Designing a minibinder for a coffee lipid-transfer protein

A tyrosine stands out from a helix of the target, a non-specific lipid-transfer protein from Coffea, and a 75-residue helical binder gathers around its ring. All complexes here are modelled, so both the structures and the binding outcomes are predictions rather than measurements.

Target sequence: MAKSSKLIKQTTLVVFMVMLVMGFWPGGQAQISCDTVSSNLYPCLSFVVNGGTLDPACCGGFKALVTLAKTNVDRQSICYCLKSLLSNAPNDDEIKNAGSIPGLCGVNLPYTISRDIDCSK

Starting binder: SVAAALFARGFIDMLILARLVKRNKGNPEYRRRFQRLIERFIQLPPESPSERLERELRRILREVEELAAEIEAAQ

A model of the two together, with the target as the first chain:
Amino acid sequence: MAKSSKLIKQTTLVVFMVMLVMGFWPGGQAQISCDTVSSNLYPCLSFVVNGGTLDPACCGGFKALVTLAKTNVDRQSICYCLKSLLSNAPNDDEIKNAGSIPGLCGVNLPYTISRDIDCSK
Amino acid sequence: SVAAALFARGFIDMLILARLVKRNKGNPEYRRRFQRLIERFIQLPPESPSERLERELRRILREVEELAAEIEAAQ
């Protein structure tokens, strides 16, 4: 298996596409970026990878994102970011752990966290 | 922000490293080093000044890359 330039290129391309859209949209409504999602949810990572005890900061980050999402576009943006992050999960165990987080945190999401999340309206 | 972008990259790189470590489960030292890195990452204080946070994030990311390279070289 190669941690190949393909994976790095895909990540770089996604970042460029986001930057181009934001640069072309000079005053539109605020969008929740994948950087924002990641900066709130990084405390969840150990539970996703290892299981065990869920860090309370993970629940705090999820609740903060739900509160930050004011529109259906915001909620859809978070959904696509989760889908993108989880596409890098090594096994189904990580997906199962991630899927249990909303219930453990008492957060209701309009979709089921899986490898192929349905982010439609 | 730069710190938010580094968190996003770190999240992805940690998942990739987790794959390498789990495939190489016969080496407990790789597993121990990975666990220390993931703990350092999740315990980062978001209230830290952004320059200190960015420096620590870059250090963690460099160590993640180094461990990934060591595991790949050993395969």
């Amino acid at each position: 298996m190669a941690k190949s330039s393909k994976l790095i290129k895909q990540t770089t391309l996604v970042v460029f596409m986001v930057m181009l859209v934001m640069g072309f949209w000079p005053g539109g409504q605020a969008q929740i970026s994948c950087d924002t999602v990641s900066s709130n949810l990084y405390p969840c990572l150990s539970f996703v990878v290892n299981g065990g005890t869920l860090d309370p900061a993970c629940c705090g980050g999820f609740k903060a994102l739900v509160t930050l999402a004011k529109t259906n576009v915001d909620r859809q943006s978070i959904c696509y970011c989760l889908k993108s992050l989880l596409s890098n999960a090594p096994n189904d165990d990580e997906i199962k752990n991630a899927g249990s987080i909303p219930g453990l945190c008492g957060v209701n999401l309009p979709y089921t966290i899986s490898r192929d999340i349905d982010c439609s309206k | 922000s730069v710190a938010a972008a580094l968190f996003a990259r770190g999240f992805i790189d940690m998942l990739i490293l987790a794959r390498l470590v789990k495939r190489n489960k016969g080496n407990p030292e790789y597993r121990r080093r990975f666990q220390r890195l993931i703990e350092r990452f999740i315990q980062l204080p978001p209230e830290s000044p952004s320059e200190r946070l960015e420096r620590e994030l870059r250090r963690i990311l460099r160590e993640v890359e180094e461990l990934a390279a060591e595991i790949e070289a050993a395969q």

That tyrosine is the target's Tyr42. Its Leu41, Leu45, Val49 and Leu85 extend the nonpolar surface, with Asp35 and Ser39 toward one end and Asn50 and Glu94 toward the other. The binder meets this site with its first two helices and the loop after them. Every mutation below is in the binder, and each design is built from, and compared with, the best design so far.

1. Could A5R and K22Y give the binder a tighter hold on the target? Result: No, the predicted hold is far looser. In helix 1, binder Arg5 leans on target Asp35, which alanine only grazed. Binder Lys22 had a salt bridge to target Glu94 and a hydrogen bond to the Val49 backbone, and uncharged tyrosine keeps neither. Binder Ile38 and Ile42 also lose touch with target Leu45 and Ser46, respectively. The lost charge pair is a plausible cause.

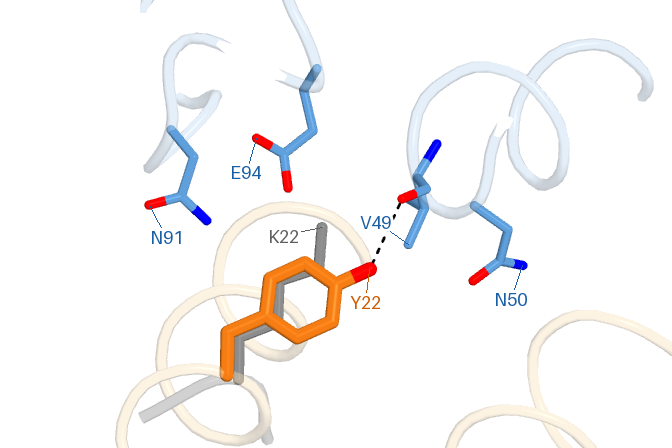
K22Y near target Val49, Asn50, Asn91 and Glu94, with the old side chain gray, the new one orange and target residues blue. Dashes in these pictures mark polar contacts in a single prediction; the discussion ignores those that don't recur across predictions.

2. Are A8V and R19W favourable or unfavourable for binding? Result: Strongly unfavourable, by prediction. In helix 1, binder Ala8 rests against target Asp35 and binder Arg19 against target Pro90. The variant cannot be placed reliably, so its contacts are unknown. Branched valine may crowd a spot suited to alanine, or rigid tryptophan may fit the target loop less well than flexible arginine.

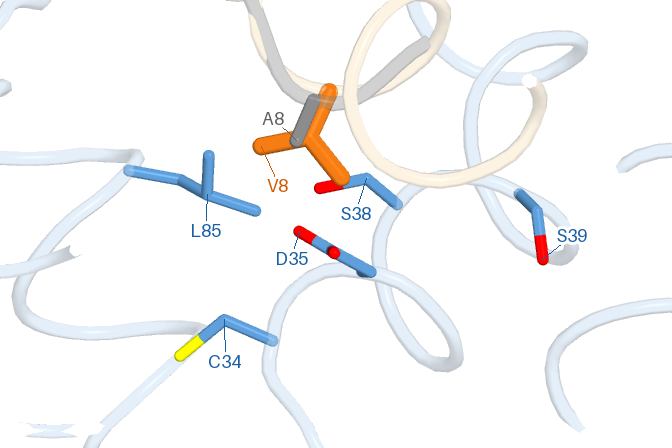
A8V near target Asp35, Ser38 and Leu85, with the variant laid onto the earlier pose.

3. Do E65M and E72N reduce how well the binder holds the target? Result: Yes, the predicted hold is greatly reduced. Both positions lie in helix 3 and have no lasting target contact before or after. Binder Ile38 slips from target Leu45, and binder Ile42 from target Ser46. Removing two negative charges might act indirectly, but the contacts do not explain so large a drop.

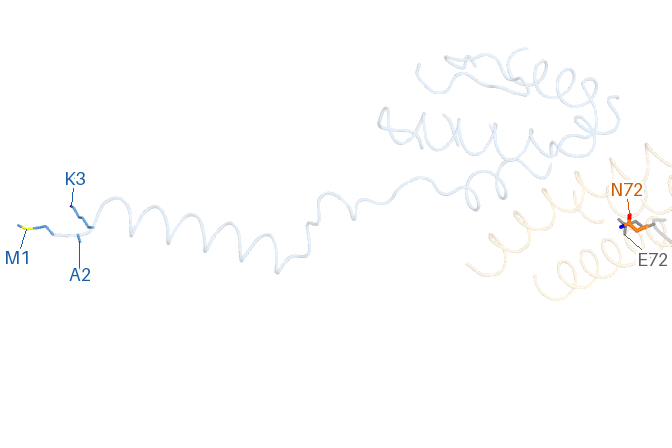
E72N shown with target Met1, Ala2 and Lys3.

4. Is binding worse or better with R19Y and F34L? Result: Much worse in the model. Binder Arg19 lies along target Pro90, and binder Phe34, in helix 2, covers target Val49. No dependable arrangement emerges for the variant. Tyrosine removes a flexible, charged side chain and leucine offers less surface than phenylalanine, so either could be responsible.

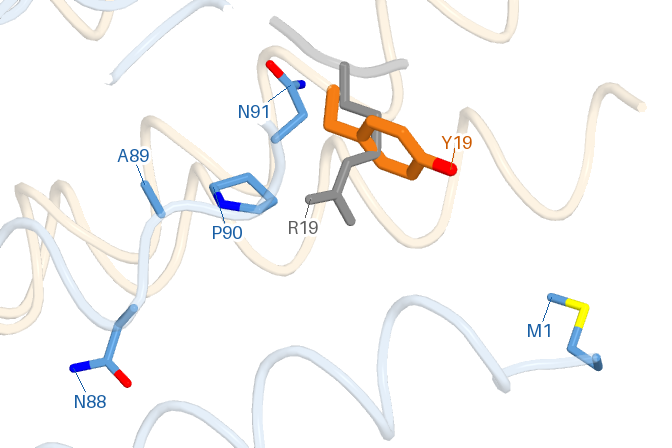
R19Y beside target Asn88, Ala89, Pro90 and Asn91.

5. Would A4E and I38L disrupt binding? Result: No, they enhance predicted binding. Binder Glu4, early in helix 1, keeps alanine's contact with target Asp35 and also reaches Ser39. Binder Leu38, in helix 2, meets target Leu45, Ser46 and Val49 as isoleucine did, while binder Ile42 loses target Ser46. Longer reach may help, as may leucine's greater ease in a helix, but neither mutation is tested alone. Both are carried forward.

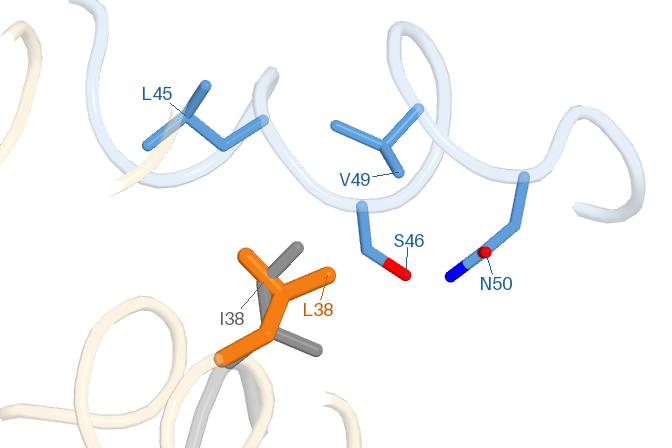
I38L beside target Leu45, Ser46, Val49 and Asn50.

6. Could F11I and L38I tighten the binder's hold? Result: No, a far looser hold is predicted. Binder Phe11, in helix 1, spans target Leu41, Tyr42, Leu45 and Leu85, whereas isoleucine reaches only Ser38 and Tyr42. Restored binder Ile38 misses target Leu45, and binder Ala8 leaves target Asp35. The smaller residue at 11 probably underfills the nonpolar centre, although undoing I38L may contribute.

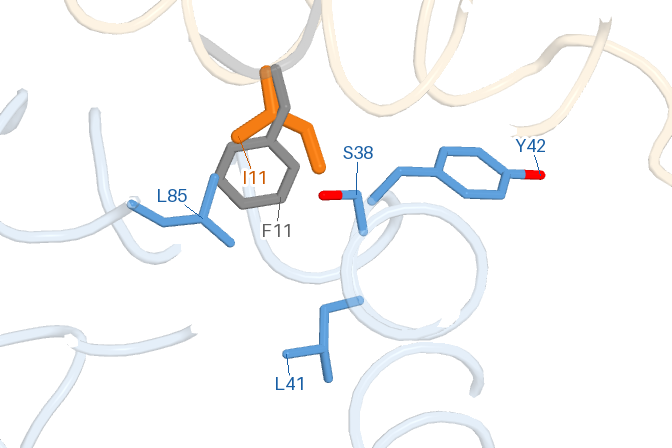
F11I among target Ser38, Leu41, Tyr42 and Leu85, with the old binder laid onto the new pose.

7. Are A8Q and F41G favourable or unfavourable for binding? Result: The prediction is strongly unfavourable. Binder Ala8 sits against target Asp35, and binder Phe41, in helix 2, against target Tyr42 and Leu45. The variant's position is too uncertain to read contacts. Glycine removes the ring and tends to loosen helices, while glutamine may be too bulky for position 8.

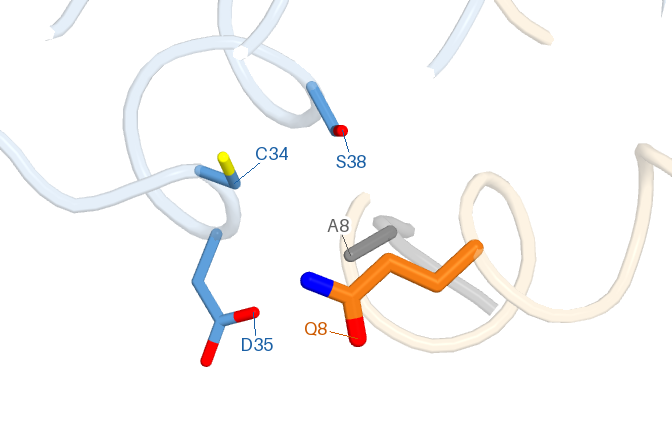
A8Q near target Cys34, Asp35 and Ser38, with the variant laid onto the earlier pose.

8. Do K22Y and P45F weaken the binder's hold? Result: Yes, the modelled hold is far weaker. Binder Lys22 links to target Glu94 and the Val49 backbone, while binder Pro45, in the loop, just brushes target Tyr42. The model settles on no clear complex. This second setback with K22Y fits a useful role for lysine's charge, though replacing proline could also reshape the loop.

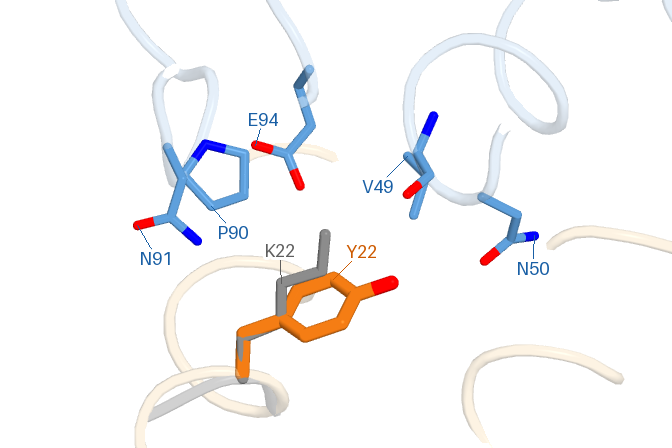
K22Y near target Val49, Asn91 and Glu94, with the variant laid onto the earlier pose.

9. Is binding worse or better with F7D and F11Y? Result: Predicted binding is far worse. In helix 1, binder Phe7 lies against target Ser39 and Tyr42, and binder Phe11 nestles among the target leucines. The variant has no trustworthy placement. Aspartate trades a ring for a charge, and tyrosine brings a hydroxyl to greasy surroundings; both could be costly to bury.

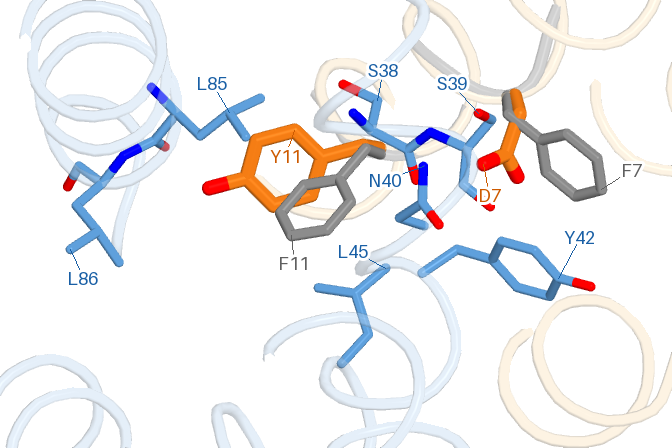
F11Y and F7D near target Ser39, Tyr42, Leu45 and Leu85, with the variant laid onto the earlier pose.

10. Would Q35S and L38E disrupt binding? Result: Yes, severe disruption is predicted. In helix 2, binder Gln35 hydrogen-bonds to target Asn50, and binder Leu38 covers target Leu45, Ser46 and Val49. How the variant would sit is unresolved. Serine may be too short to reach the asparagine, and glutamate would press a charge against a mostly nonpolar patch.

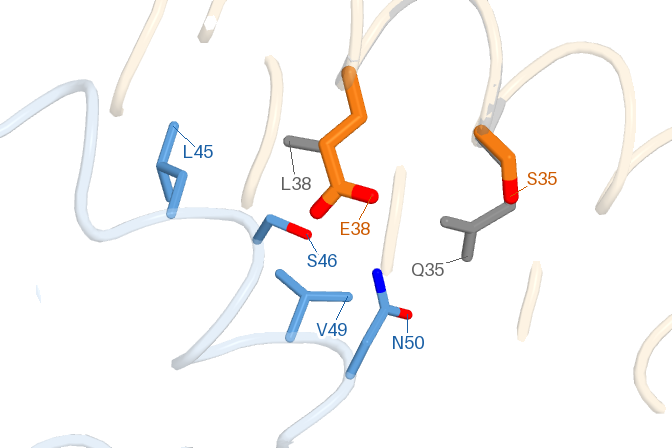
L38E and Q35S near target Leu45, Ser46, Val49 and Asn50, with the variant laid onto the earlier pose.

11. Could F34V and L38I give a tighter hold? Result: No, the computed hold is much looser. Binder Phe34 reaches target Val49, but valine makes no lasting contact. Binder Ile38 keeps the same partners as leucine, while binder Lys22 loses its bond to the target's Val49 backbone. Uncovering Val49 is a likely cost, though it cannot be separated from the return to isoleucine.

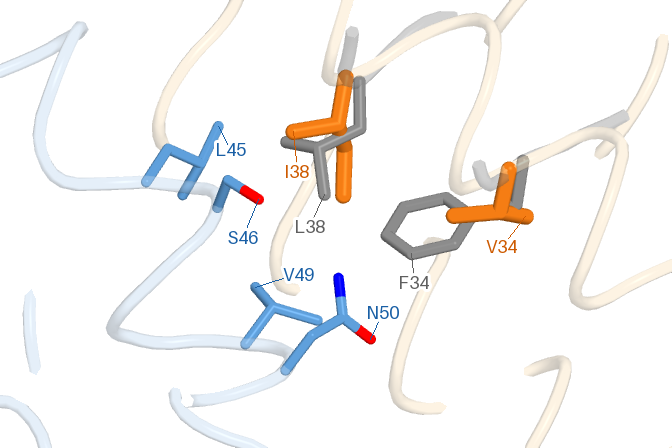
L38I and F34V beside target Leu45, Ser46, Val49 and Asn50.

12. Are F34Y and L44F favourable or unfavourable for binding? Result: Strongly unfavourable in the model. Binder Tyr34 still touches target Val49, and binder Phe44, in the loop, retains the backbone hydrogen bond to target Tyr42. The contacts therefore leave the drop unexplained. An added hydroxyl or a bulkier loop residue might fit poorly even with the same partners.

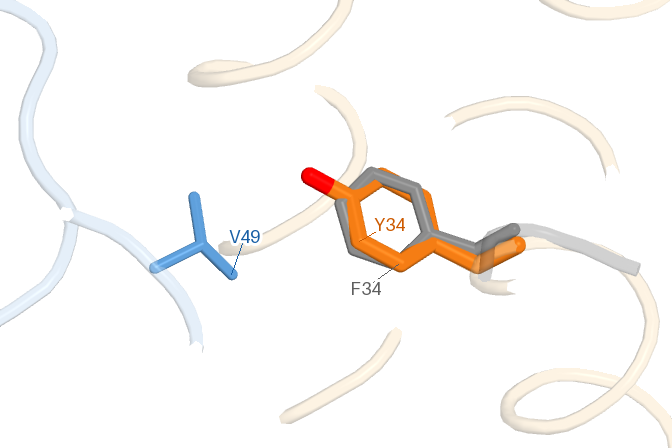
F34Y beside target Val49.

13. Do L15V and I42L reduce how well the binder holds on? Result: Yes, the expected hold falls sharply. Binder Leu15, in helix 1, touches target Leu45 and Asn88, and binder Ile42, in helix 2, touches target Pro43. No convincing complex is found for the variant. Valine is shorter and less suited to a helix, so it may leave a gap, but the changed shape at 42 could also matter.

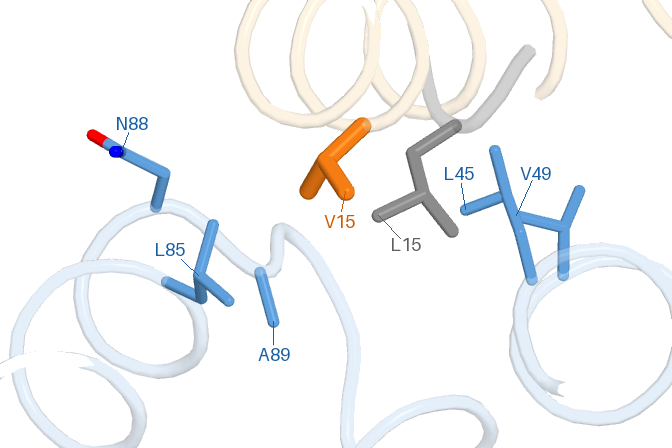
L15V near target Leu45, Val49, Leu85 and Asn88.

14. Is binding worse or better with F11T and F41I? Result: Far worse, according to the prediction. Binder Phe11 and Phe41 both contact target Tyr42 and Leu45, from different helices. With both rings gone, the binder's placement becomes unreliable. Small, polar threonine and branched isoleucine probably cannot replace their broad nonpolar faces.

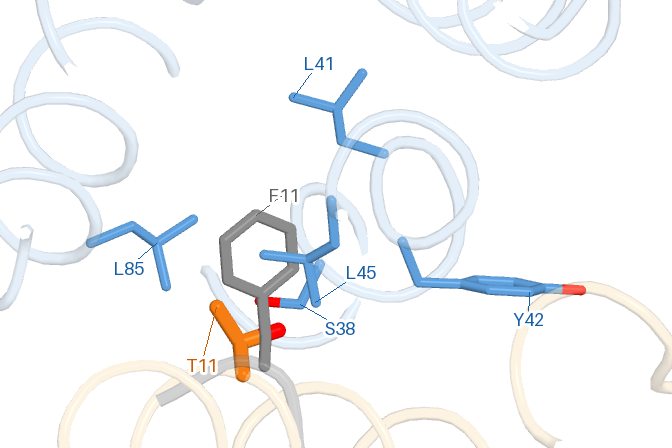
F11T among target Leu41, Tyr42, Leu45 and Leu85, with the variant laid onto the earlier pose.

15. Would I42S and S50A disrupt binding? Result: No, modelled binding improves. Binder Ser42 gives up isoleucine's contact with target Pro43 and hydrogen-bonds to the Ser46 backbone. Binder position 50, in helix 3, stays off the interface. Binder Phe7 gains target Ser38 and binder Leu44 settles against target Tyr42, although binder Lys22 loses its bond to target Val49. A small hydrogen-bonding residue may allow closer seating, and alanine may steady helix 3; their shares are unknown. Both are carried forward.

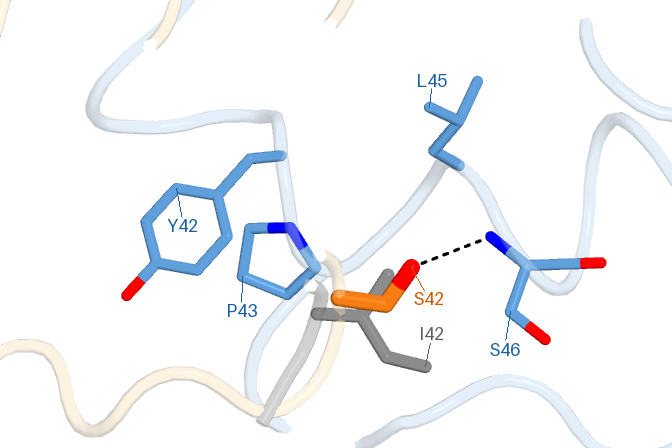
I42S beside target Tyr42, Pro43, Leu45 and Ser46.

16. Could E4M and Q35E tighten the hold on the target? Result: No, the predicted hold stays similar. Binder Met4 keeps target Asp35 and Ser39 and adds Thr36, while binder Ala8 loses target Asp35. Binder Glu35 hydrogen-bonds to target Asn50 as glutamine did. These edge positions seem tolerant of similarly long side chains, unless opposing effects cancel. Neither mutation is kept.

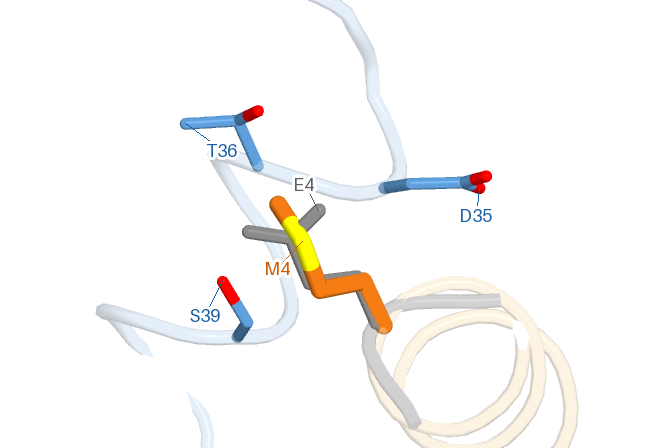
E4M beside target Asp35, Thr36 and Ser39.

17. Are K22R and F34K favourable or unfavourable for binding? Result: They are computed to be strongly unfavourable. Binder Lys22 pairs with target Glu94, and binder Phe34 covers target Val49. The variant adopts no reliable position. Arginine preserves the charge at 22, so suspicion falls more on swapping the ring at 34 for charged lysine, though arginine's shape may also fit poorly.

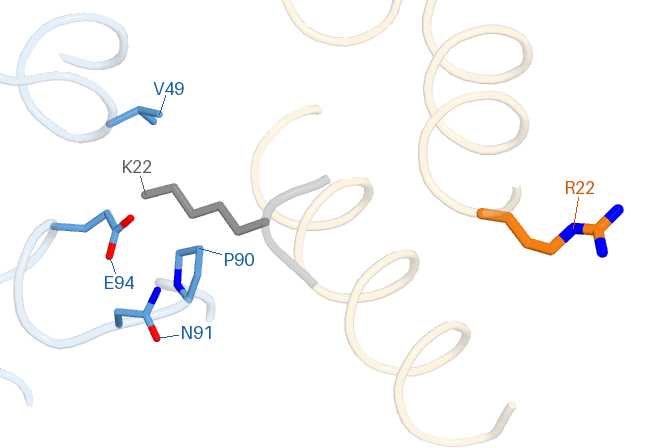
K22R near target Val49, Pro90, Asn91 and Glu94, with the variant laid onto the earlier pose.

18. Do L15N and Q35E lessen the binder's hold? Result: Yes, a much weaker hold is predicted. Binder Leu15 contacts target Leu45 and Asn88, and binder Gln35 bonds to target Asn50, but the variant's contacts cannot be read with confidence. Q35E was tolerated alongside E4M in design 16, which makes L15N the likelier cause: polar asparagine is a poor partner for the target's leucine.

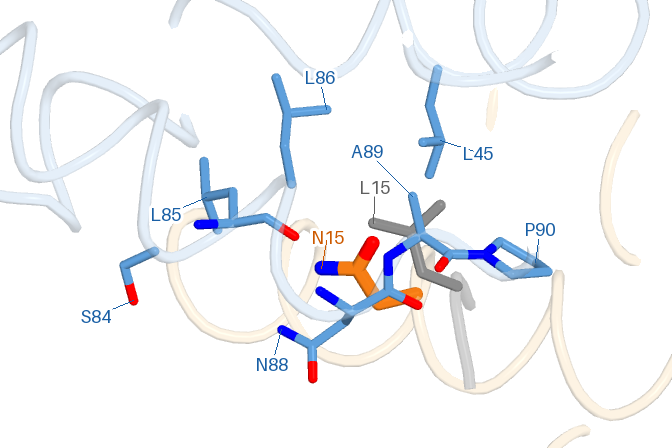
L15N near target Leu45, Leu85 and Asn88, with the variant laid onto the earlier pose.

The best design overall is design 15, which carries A4E, I38L, I42S and S50A. It has a confidently modelled interface and is predicted to bind better than the starting binder.

Final binder: SVAEALFARGFIDMLILARLVKRNKGNPEYRRRFQRLLERFSQLPPESPAERLERELRRILREVEELAAEIEAAQ

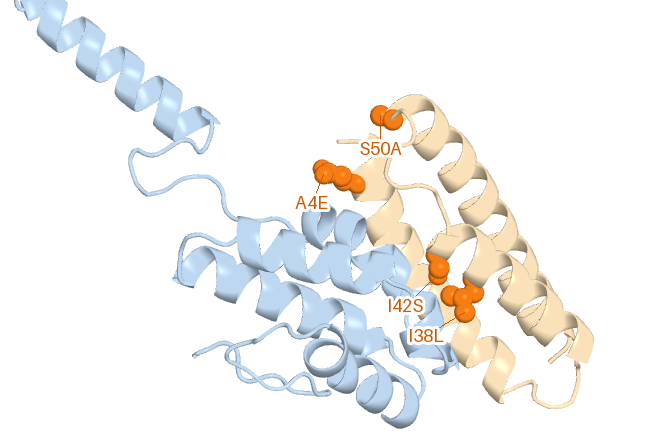
The final complex, with the target pale blue, the binder pale orange and side chains that differ from the start as orange spheres.

What does this target want from a binder? Because mutations came in pairs, the advice for any single position is an inference. The predictions favor broad nonpolar cover over target Tyr42, Leu45, Val49 and Leu85. Phenylalanines at binder positions 7, 11, 34 and 41 and leucines at 15 and 38 supply most of it, supported by binder Ile12 and Met14. Binder Leu44 adds both side-chain contact and a backbone hydrogen bond to target Tyr42.

Around that centre, the predictions favor polar partners. Binder Lys22 pairs with target Glu94, binder Arg19 bonds to the backbone of target Asn88 and Ala89 in the final model, and a small serine at binder position 42 bonds to the target's Ser46 backbone. Glutamine or glutamate at binder position 35 reaches target Asn50, and glutamate or methionine at position 4 reaches target Ser39.

The predictions argue against shrinking the central nonpolar residues or adding polar groups to them, enlarging binder Ala8, and putting aromatic rings at binder positions 19 or 22. They also favor leaving binder Glu65 and Glu72 in place, even though neither has a lasting contact with the target.